Designing a nanobody against a DUF4440 domain-containing protein from Bacteroidota

The target sequence: MSSIILNEQKILDIENQLREAMQKSDVGILDQLLHDDLLFVLSDGEVITKEMDLETHRSGNLVLEEITSSIDSVKQIGENVVVTLSSKIKGKMLEQNFEGNFRYLRVWKMFDGQLKVIAGSCVAI

The starting nanobody: QVQLVESGGALVQPGGSLRLSCAASGFTISGKSVRWYRQAPGKEREWVAGMLTIFGLISYEDSVKGRFTISRDDARNTVYLQMNSLKPEDTAVYYCNVGLLGKYWGQGTQVTVSS

Modelled complex:
């Protein structure tokens, strides 16, 4: 099987798919883009799993109304791609409105021709 | 053992005041977002007040603005809700909630505002 060479446009496309799925709370697409063993560190230090993340969308406890993102860096390391990006986010968290700026780090890995997020974190900036 | 315990709920006359407390144990609230909710009989639980700490935001539901004040004492690991000028429509079980995604919930404390 030939190795797939990733480029910045492919990473832009997959990041846009993730952003759109988050904004629409599309649990089906999120399930496809997130690895089952994903761990993510939130800005307050809490660690969440894929199922916890899906449930916050499924329940409506998190609604991301606007997400504007800019990729800061992309590094391919073997089958892994490490992305950092900056996002301005407007939404509701447990019915409380918020607006904030964040720096994300996400690690994408190729599995059978499909990129999935395996790890990540975010901090407020 | 992770726990949030609300206290301070009581029966009070209209126009009165109450201060609710929410004591956390088994984890620290410092740096975490804190919120108060209430649920009246037969109604959906509704958000009342919140501190979204990482955003530096404090906000209130419209009907309680100017009457209710959320605060915290991180050294005591406790969240407060000062409720002034209480009205019968404030009658509810009040719950506190902690965490950016709201991971921790208390069991609630009953507030009844009646003549």
């Amino acid at each position: 099987m030939s190795s797939i060479i990733l480029n910045e446009q492919k990473i832009l496309d997959i990041e846009n798919q993730l952003r759109e799925a988050m904004q629409k709370s599309d649990v089906g697409i999120l399930d496809q883009l997130l690895h089952d063993d994903l761990l993510f560190v939130l800005s307050d230090g809490e660690v969440i799993t894929k199922e916890m993340d899906l449930e916050t969308h499924r329940s409506g406890n998190l609604v991301l109304e606007e997400i504007t993102s800019s990729i800061d860096s992309v590094k391919q390391i073997g089958e892994n791609v490490v992305v950092t990006l900056s996002s301005k986010i407007k939404g509701k968290m447990l019915e409380q409105n918020f607006e904030g700026n964040f720096r994300y780090l996400r690690v994408w890995k190729m599995f059978d021709g499909q990129l999935k997020v395996i790890a990540g974190s975010c901090v407020a900036i | 053992q992770v726990q949030l315990v609300e206290s301070g709920g009581a029966l009070v006359q209209p126009g009165g005041s109450l201060r609710l407390s929410c004591a956390a144990s088994g984890f620290t609230i410092s740096g975490k977002s804190v919120r108060w909710y209430r649920q009246a009989p037969g109604k959906e639980r509704e958000w009342v007040a919140g501190m979204l700490t990482i955003f530096g935001l404090i906000s209130y539901e419209d009907s309680v603005k100017g009457r209710f004040t959320i605060s915290r004492d991180d050294a005591r690991n406790t969240v407060y809700l000062q409720m002034n000028s209480l009205k019968p429509e404030d009658t509810a079980v009040y719950y506190c909630n902690v965490g950016l995604l709201g991971k921790y919930w208390g069991q609630g404390t009953q507030v009844t505002v009646s003549s």

The target site combines strand residues, including Leu42, Glu46, Ile48, Met93, Gln96, Phe98 and Phe102, with loop residues Ser43, Asp44, Leu94 and Glu95 and helical Met52 and Thr56. The nanobody meets it with all three CDR loops and framework residues Tyr37 and Trp47. Numbering is sequential along each chain, not by an antibody scheme.

All structures here, and all verdicts on binding, come from calculation rather than experiment. Each mutant is built on and compared with the working design, the best so far.

What does Phe55Ile do in CDR2, where the binder's phenylalanine lies against target Phe98, Gly100 and Phe102?

Result: Predicted binding is improved, and Ile55 enters the working design. It keeps both target phenylalanines but leaves Gly100. Binder Leu57 replaces Leu52 against target Gln96, and binder Lys32 loses its salt bridge to Glu46. A compact aliphatic group apparently suffices on this aromatic patch, though the contacts do not explain the gain.

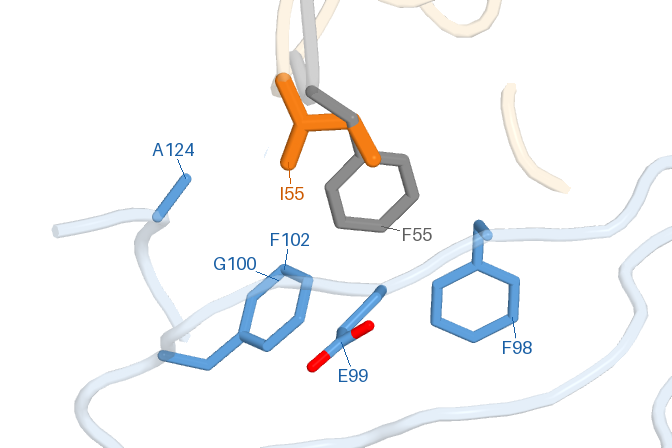
Phe55Ile near target Phe98, Gly100 and Phe102, with the old side chain gray, the new one orange and target residues blue. Here and below, any dashes link polar atoms that lie close in one sampled model; only those that persist from model to model count as bonds in the text.

How does Ser33Thr fare in CDR1, where the serine has no lasting target contact?

Result: The mutant is predicted to bind worse. Thr33 only grazes target Gln96. Binder Arg35 gains a hydrogen bond to Gln96 and Tyr37 packs against Leu94, but Ile55 leaves Phe98 and Leu57 leaves Gln96. In this background, the lost CDR2 packing may outweigh the gains.

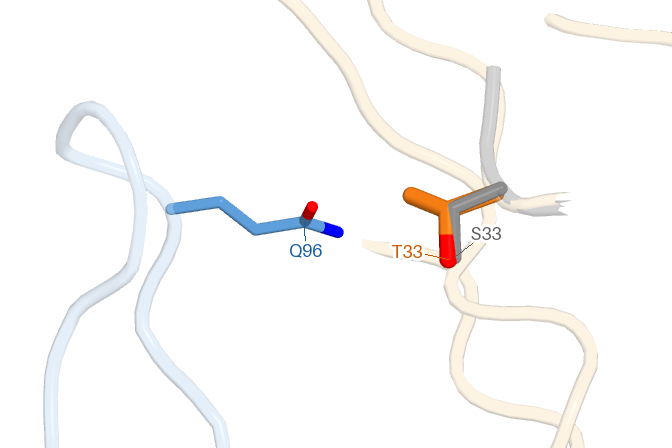
Ser33Thr beside target Gln96.

Binder Gly99, in CDR3, just brushes target Asp44 and Glu46. What follows from Gly99His?

Result: The calculation disfavors it and finds no reliable binding arrangement. The ring may lack room, or the loop may need glycine's flexibility.

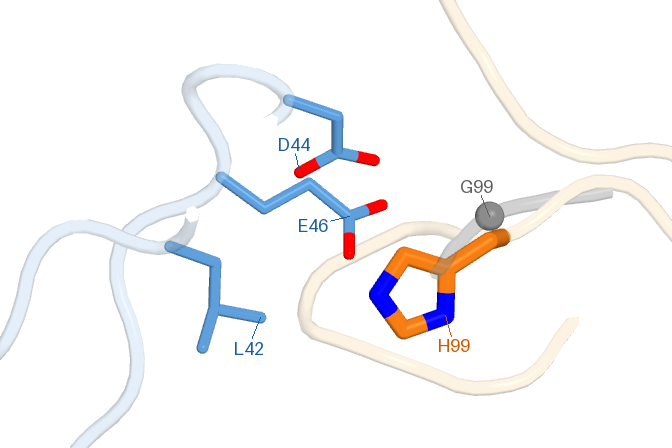
Gly99His overlaid on the earlier pose, with target Leu42, Asp44 and Glu46.

What about Gly50Leu, at a CDR2 residue whose backbone hydrogen-bonds to target Gln96?

Result: Predicted binding is reduced. The nanobody docks differently, with Leu50 barely reaching target Met52. A side chain here probably obstructs the close approach that the backbone bond requires.

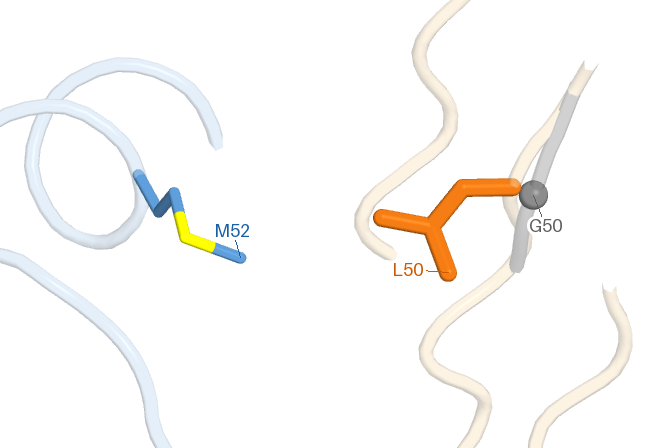
Gly50Leu near target Met52, with the old binder overlaid on the new pose.

Binder Val34 has no steady target contact, Ile54 packs against Ser43, Asp44 and Phe102, Ser59 hydrogen-bonds to Gln96, and Leu100 touches Leu42 while its backbone bonds to Asp44. What comes of Val34Ala + Ile54Ala + Ser59Asn + Leu100Ile?

Result: The set is predicted to stabilize the complex, and all four join the working design. Ala34 makes no steady contact, and Ala54 keeps only Ser43. Asn59 retains Gln96 and also bonds to the backbone of target Asn97. Ile100 packs against Leu42 and Asp44, with backbone bonds to Asp44 and Glu46. Binder Arg35 bonds to Gln96 and cedes Leu94 packing to Tyr37, while Ile55 leaves Phe98 and Leu57 leaves Gln96. The added hydrogen bonds plausibly help, but no single substitution can be credited.

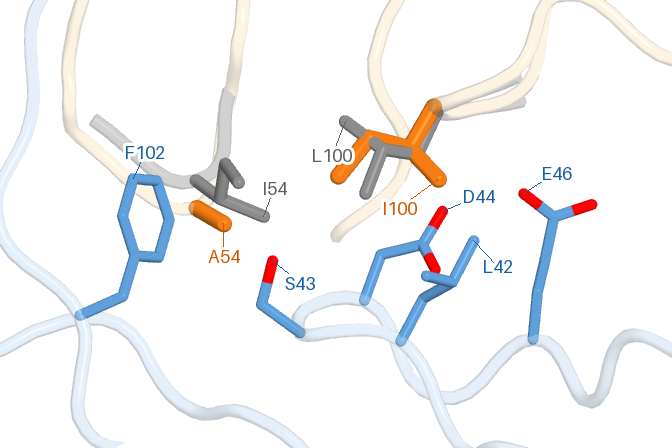
Leu100Ile and Ile54Ala with target Leu42, Ser43, Asp44, Glu46 and Phe102.

In CDR3, binder Lys103 now hardly touches target Glu46. What is the effect of Lys103Arg?

Result: It is predicted to be about neutral, so the working design keeps lysine. Arg103 rests against target Met52 while binder Leu101 loses Met93, perhaps an even trade.

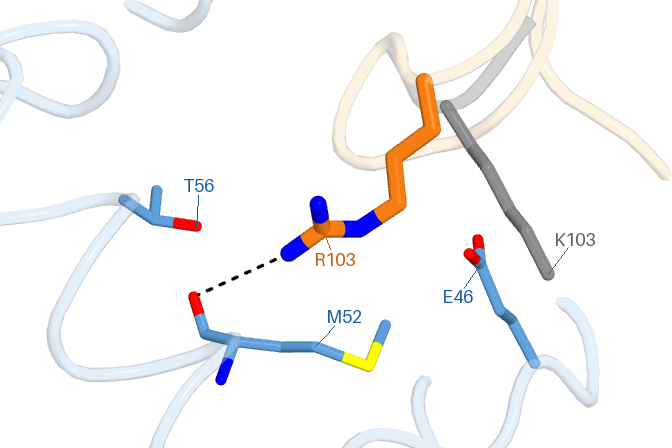
Lys103Arg with target Glu46, Met52 and Thr56.

How does Gly50Thr compare with the glycine, whose backbone still bonds to target Gln96?

Result: The mutant is predicted to bind far worse, and no dependable pose emerges. Threonine is smaller and more polar than leucine, yet it too seems to crowd this position.

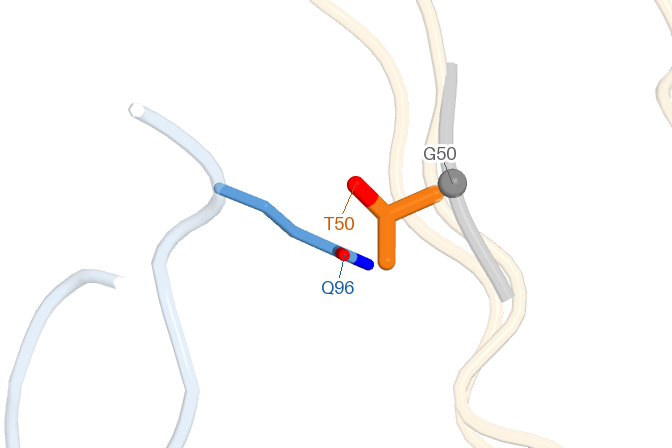
Gly50Thr overlaid on the earlier pose, beside target Gln96.

Binder Ala54 sits against target Ser43, and the binder's own Asn97, in CDR3, skims target Leu94. What happens with Ala54Gln + Asn97Tyr?

Result: Predicted binding is sharply reduced, and the nanobody cannot be placed with confidence. Both side chains grow, so crowding is possible, but either substitution could be responsible.

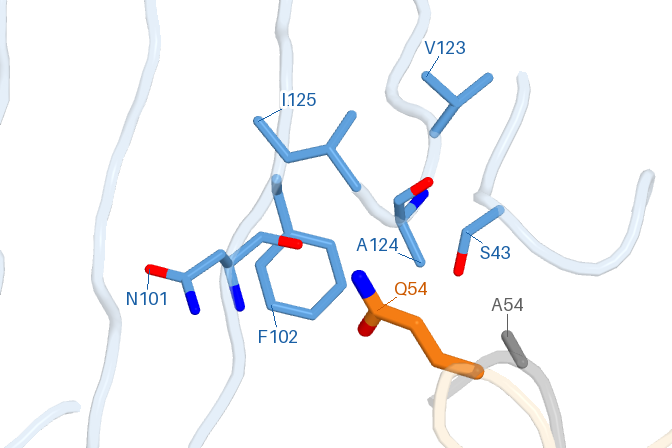
Ala54Gln overlaid on the earlier pose, near target Ser43, Phe102 and Ala124.

What does Gly31Met bring to CDR1, where the glycine lightly touches target Asp44?

Result: It is predicted to be deleterious. Met31 finds no steady partner. Binder Arg35 gains packing with Leu94, Tyr37 with Glu95 and Ile55 with Phe98, but Arg35 loses its bond to Gln96, and Tyr37 both its bond and its packing with Leu94. The cost may lie in those indirect losses.

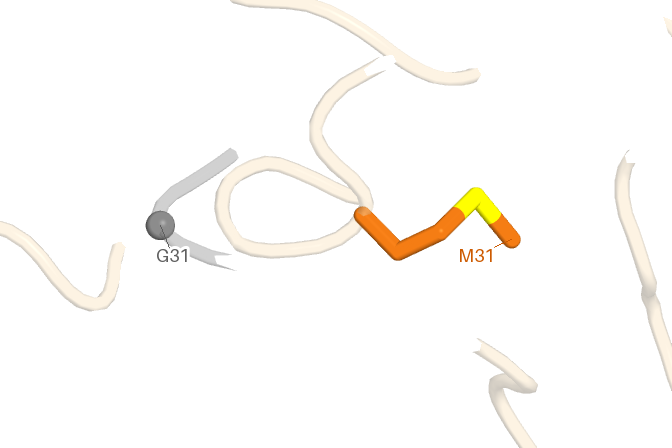
Gly31Met with the old binder overlaid on the new pose and no target residue near enough to draw.

Binder Gly50 and Asn59 both hydrogen-bond to target Gln96, and Asn59 also to the Asn97 backbone. Where does Gly50Leu + Asn59Ser lead?

Result: The pair is strongly disfavored by the calculation. The binder adopts another pose, in which neither residue holds the target. Since serine served at 59 in earlier designs, leucine is the likelier cause.

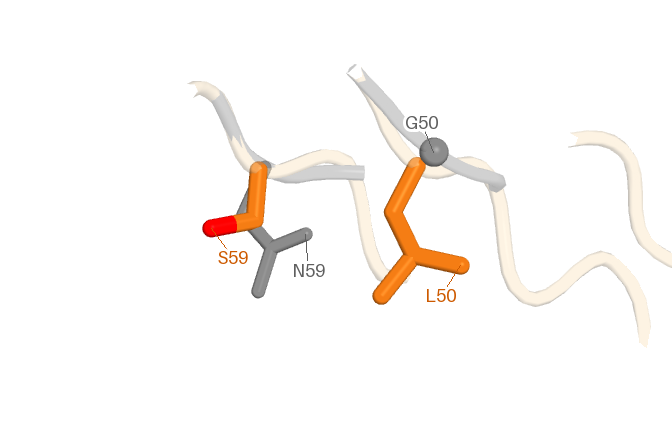
Asn59Ser and Gly50Leu with the old binder overlaid on the new pose and no target residue within drawing range.

And Gly50Leu alone, replacing the glycine bonded to target Gln96 while binder Asn59 stays?

Result: Predicted binding is greatly reduced, with no trustworthy pose. Leucine is thus enough for a large loss, consistent with there being no room for a side chain.

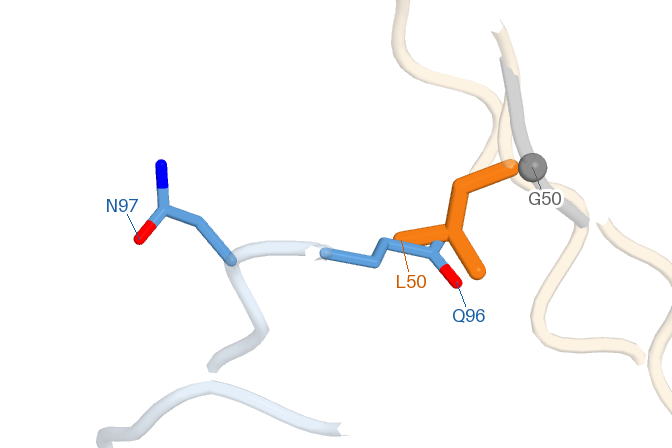
Gly50Leu overlaid on the earlier pose, with target Gln96 and Asn97.

Binder Leu52 lies against target Gln96 and Phe98, and Ala54 against Ser43, while Gly102 grazes Leu94 and Lys103 grazes Glu46. How does Leu52Ile + Ala54Ile + Gly102Leu + Lys103His fare?

Result: It is predicted to destabilize the complex. Ile52 keeps its partners, Ile54 adds Asp44, Leu102 meets target Met52, and His103 bonds to target Asn61 and packs against Leu94. However, the pose shifts, breaking the bonds from binder Arg35 to Gln96 and Ile100 to Asp44, and pulling Leu101 off Met93. The new contacts seem not to repay these losses, though blame cannot be assigned to one substitution.

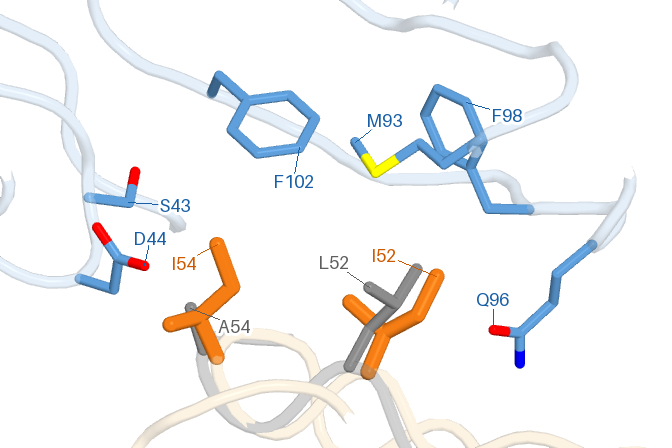
Ala54Ile and Leu52Ile with target Ser43, Asp44, Gln96 and Phe98.

Binder Ser33 has no steady partner, whereas Leu101 in CDR3 packs against target Leu42, Ile48, Thr56 and Met93. What is the outcome of Ser33Thr + Leu101Ile?

Result: This mutant is predicted to bind better and becomes the working design. Thr33 brushes Asp44 and Gln96, Ile101 keeps only Thr56 and Met93, and binder Ile100 loses its backbone bond to Asp44. These contacts leave the gain unexplained. Ser33Thr alone was disfavored earlier, but in another background, so Ile101 cannot simply take the credit.

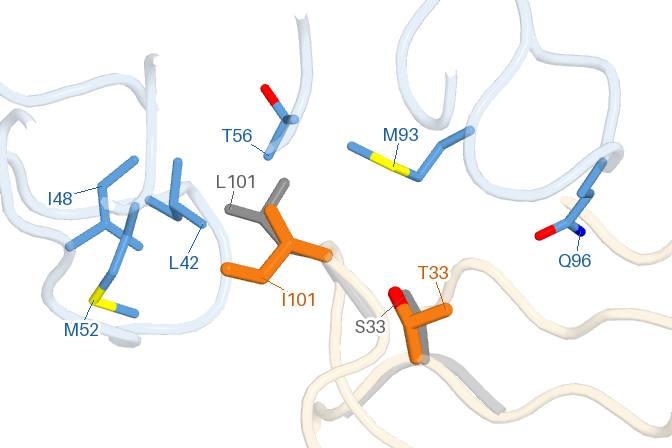
Leu101Ile and Ser33Thr with target Leu42, Ile48, Thr56, Met93 and Gln96.

What does Leu52Pro do in CDR2, where the leucine covers target Gln96 and Phe98?

Result: Predicted binding is reduced. Pro52 scarcely reaches Gln96. Binder Lys32 gains a salt bridge to Asp44, but Gly50 loses its bond to Gln96, Ile55 leaves Phe102 and Leu57 leaves Phe98. Proline may be too short, or may distort the backbone.

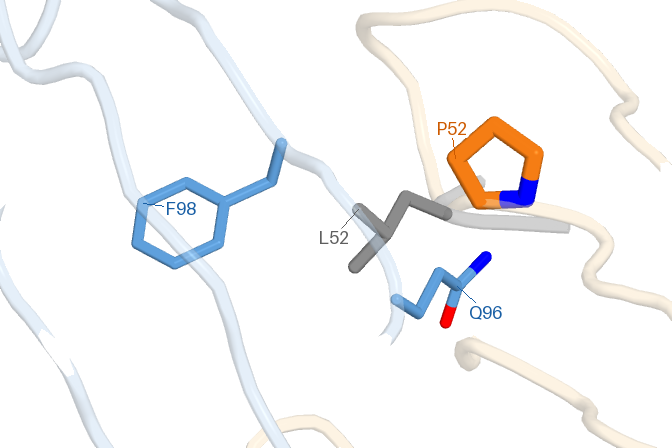
Leu52Pro with target Gln96 and Phe98.

How does Leu52Gly behave at that same contact with target Gln96 and Phe98?

Result: The calculation disfavors it. Gly52 barely meets Gln96, binder Gly50 and Asn59 lose their bonds to that residue, and Leu57 leaves Phe98. Rigid proline and flexible glycine both cost neighboring contacts, suggesting that leucine's bulk supports CDR2.

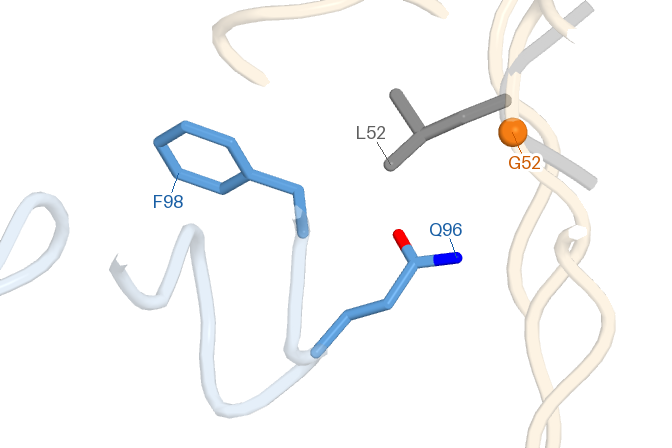
Leu52Gly with target Gln96 and Phe98.

Binder Arg35 packs against target Met93 and Gln96 and hydrogen-bonds to the latter, while Ile101 touches Thr56 and Met93. What results from Arg35Tyr + Ile101Ala?

Result: The pair is predicted to be highly deleterious, leaving no credible pose. Tyrosine may not reproduce arginine's bond, and alanine offers little hydrophobic surface, but the two effects cannot be separated.

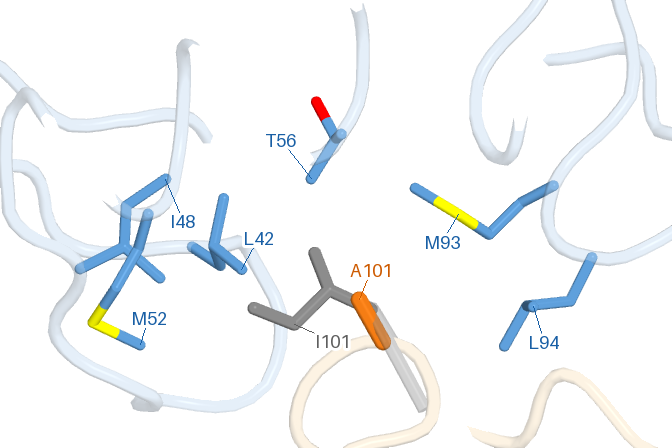
Ile101Ala overlaid on the earlier pose, with target Leu42, Ile48, Met52, Thr56 and Met93.

Binder Lys103 now has no steady target contact. What does Lys103Arg do in this background?

Result: Predicted binding is improved, and Arg103 is kept. It forms a salt bridge with target Glu46 and packs against Met52, probably helped by its long reach and broad charged tip. Its earlier neutral showing lacked that bridge and cost a Met93 contact, so Thr33 and Ile101 may have changed what it can do.

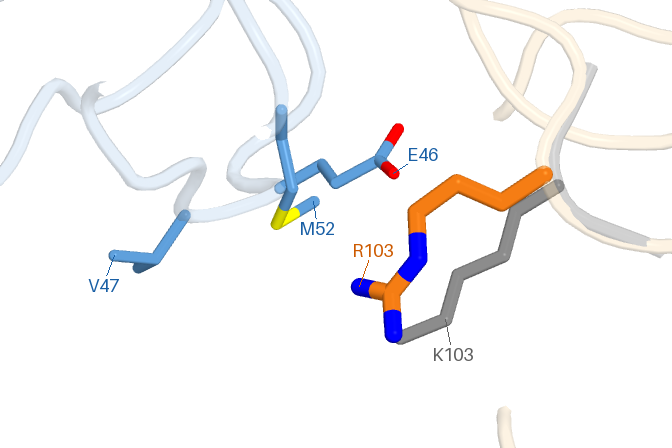
Lys103Arg with target Glu46, Val47 and Met52.

Binder Gly50 bonds to target Gln96, and Ile100 packs along Leu42, Ser43 and Asp44 with a backbone bond to Glu46. What about Gly50Asp + Ile100Gly?

Result: The mutant is predicted to bind much worse, and its placement is uncertain. Aspartate puts bulk and charge at an apparently tight spot, while glycine removes packing and may loosen CDR3. Either could account for the loss.

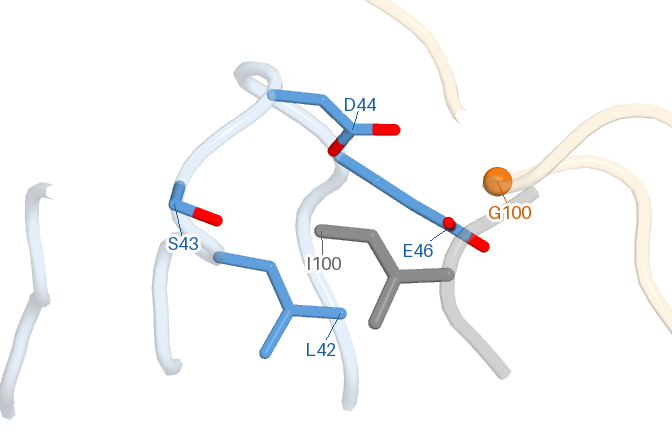
Ile100Gly overlaid on the earlier pose, with target Leu42, Ser43, Asp44 and Glu46.

The best design overall carries Ser33Thr + Val34Ala + Ile54Ala + Phe55Ile + Ser59Asn + Leu100Ile + Leu101Ile + Lys103Arg. It is predicted to bind far better than the start, with a confidently modelled interface.

Its sequence: QVQLVESGGALVQPGGSLRLSCAASGFTISGKTARWYRQAPGKEREWVAGMLTAIGLINYEDSVKGRFTISRDDARNTVYLQMNSLKPEDTAVYYCNVGIIGRYWGQGTQVTVSS

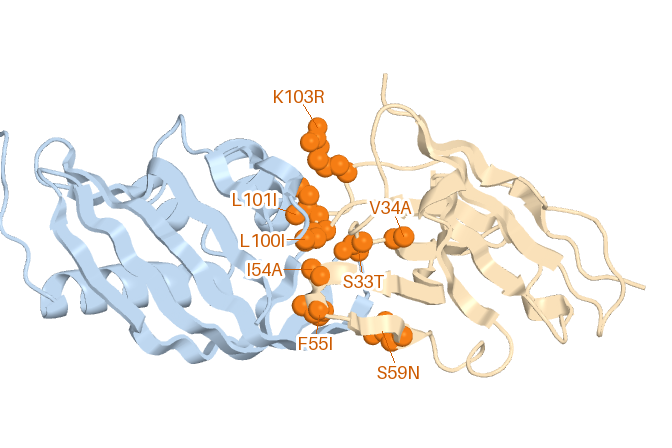
The final complex, with the target pale blue, the binder pale orange and side chains that differ from the start as orange spheres.

What, then, does this target want? Around its Met93 to Asn97 stretch, the predictions favor close hydrogen bonding. Binder Arg35, Asn59 and the Gly50 backbone converge on Gln96, while framework Tyr37 and Trp47 hold Leu94 and Glu95. Beside this, they favor aliphatic side chains, with binder Leu52 and Leu57 on target Phe98 and Ile55 on Phe102.

In CDR3 they favor branched hydrophobic residues: Ile100 along target Leu42 to Asp44, with its backbone bonded to Glu46, and Ile101 among Ile48, Met52, Thr56 and Met93 in the final model. Arginine at binder position 103 suits acidic Glu46, provided its surroundings allow the salt bridge.

Above all, the predictions argue against replacing binder Gly50. They also disfavor methionine at 31, histidine at 99, and proline or glycine at 52. Shrinking Ile100 or Ile101 and replacing Arg35 look risky, though each was tried only alongside another substitution.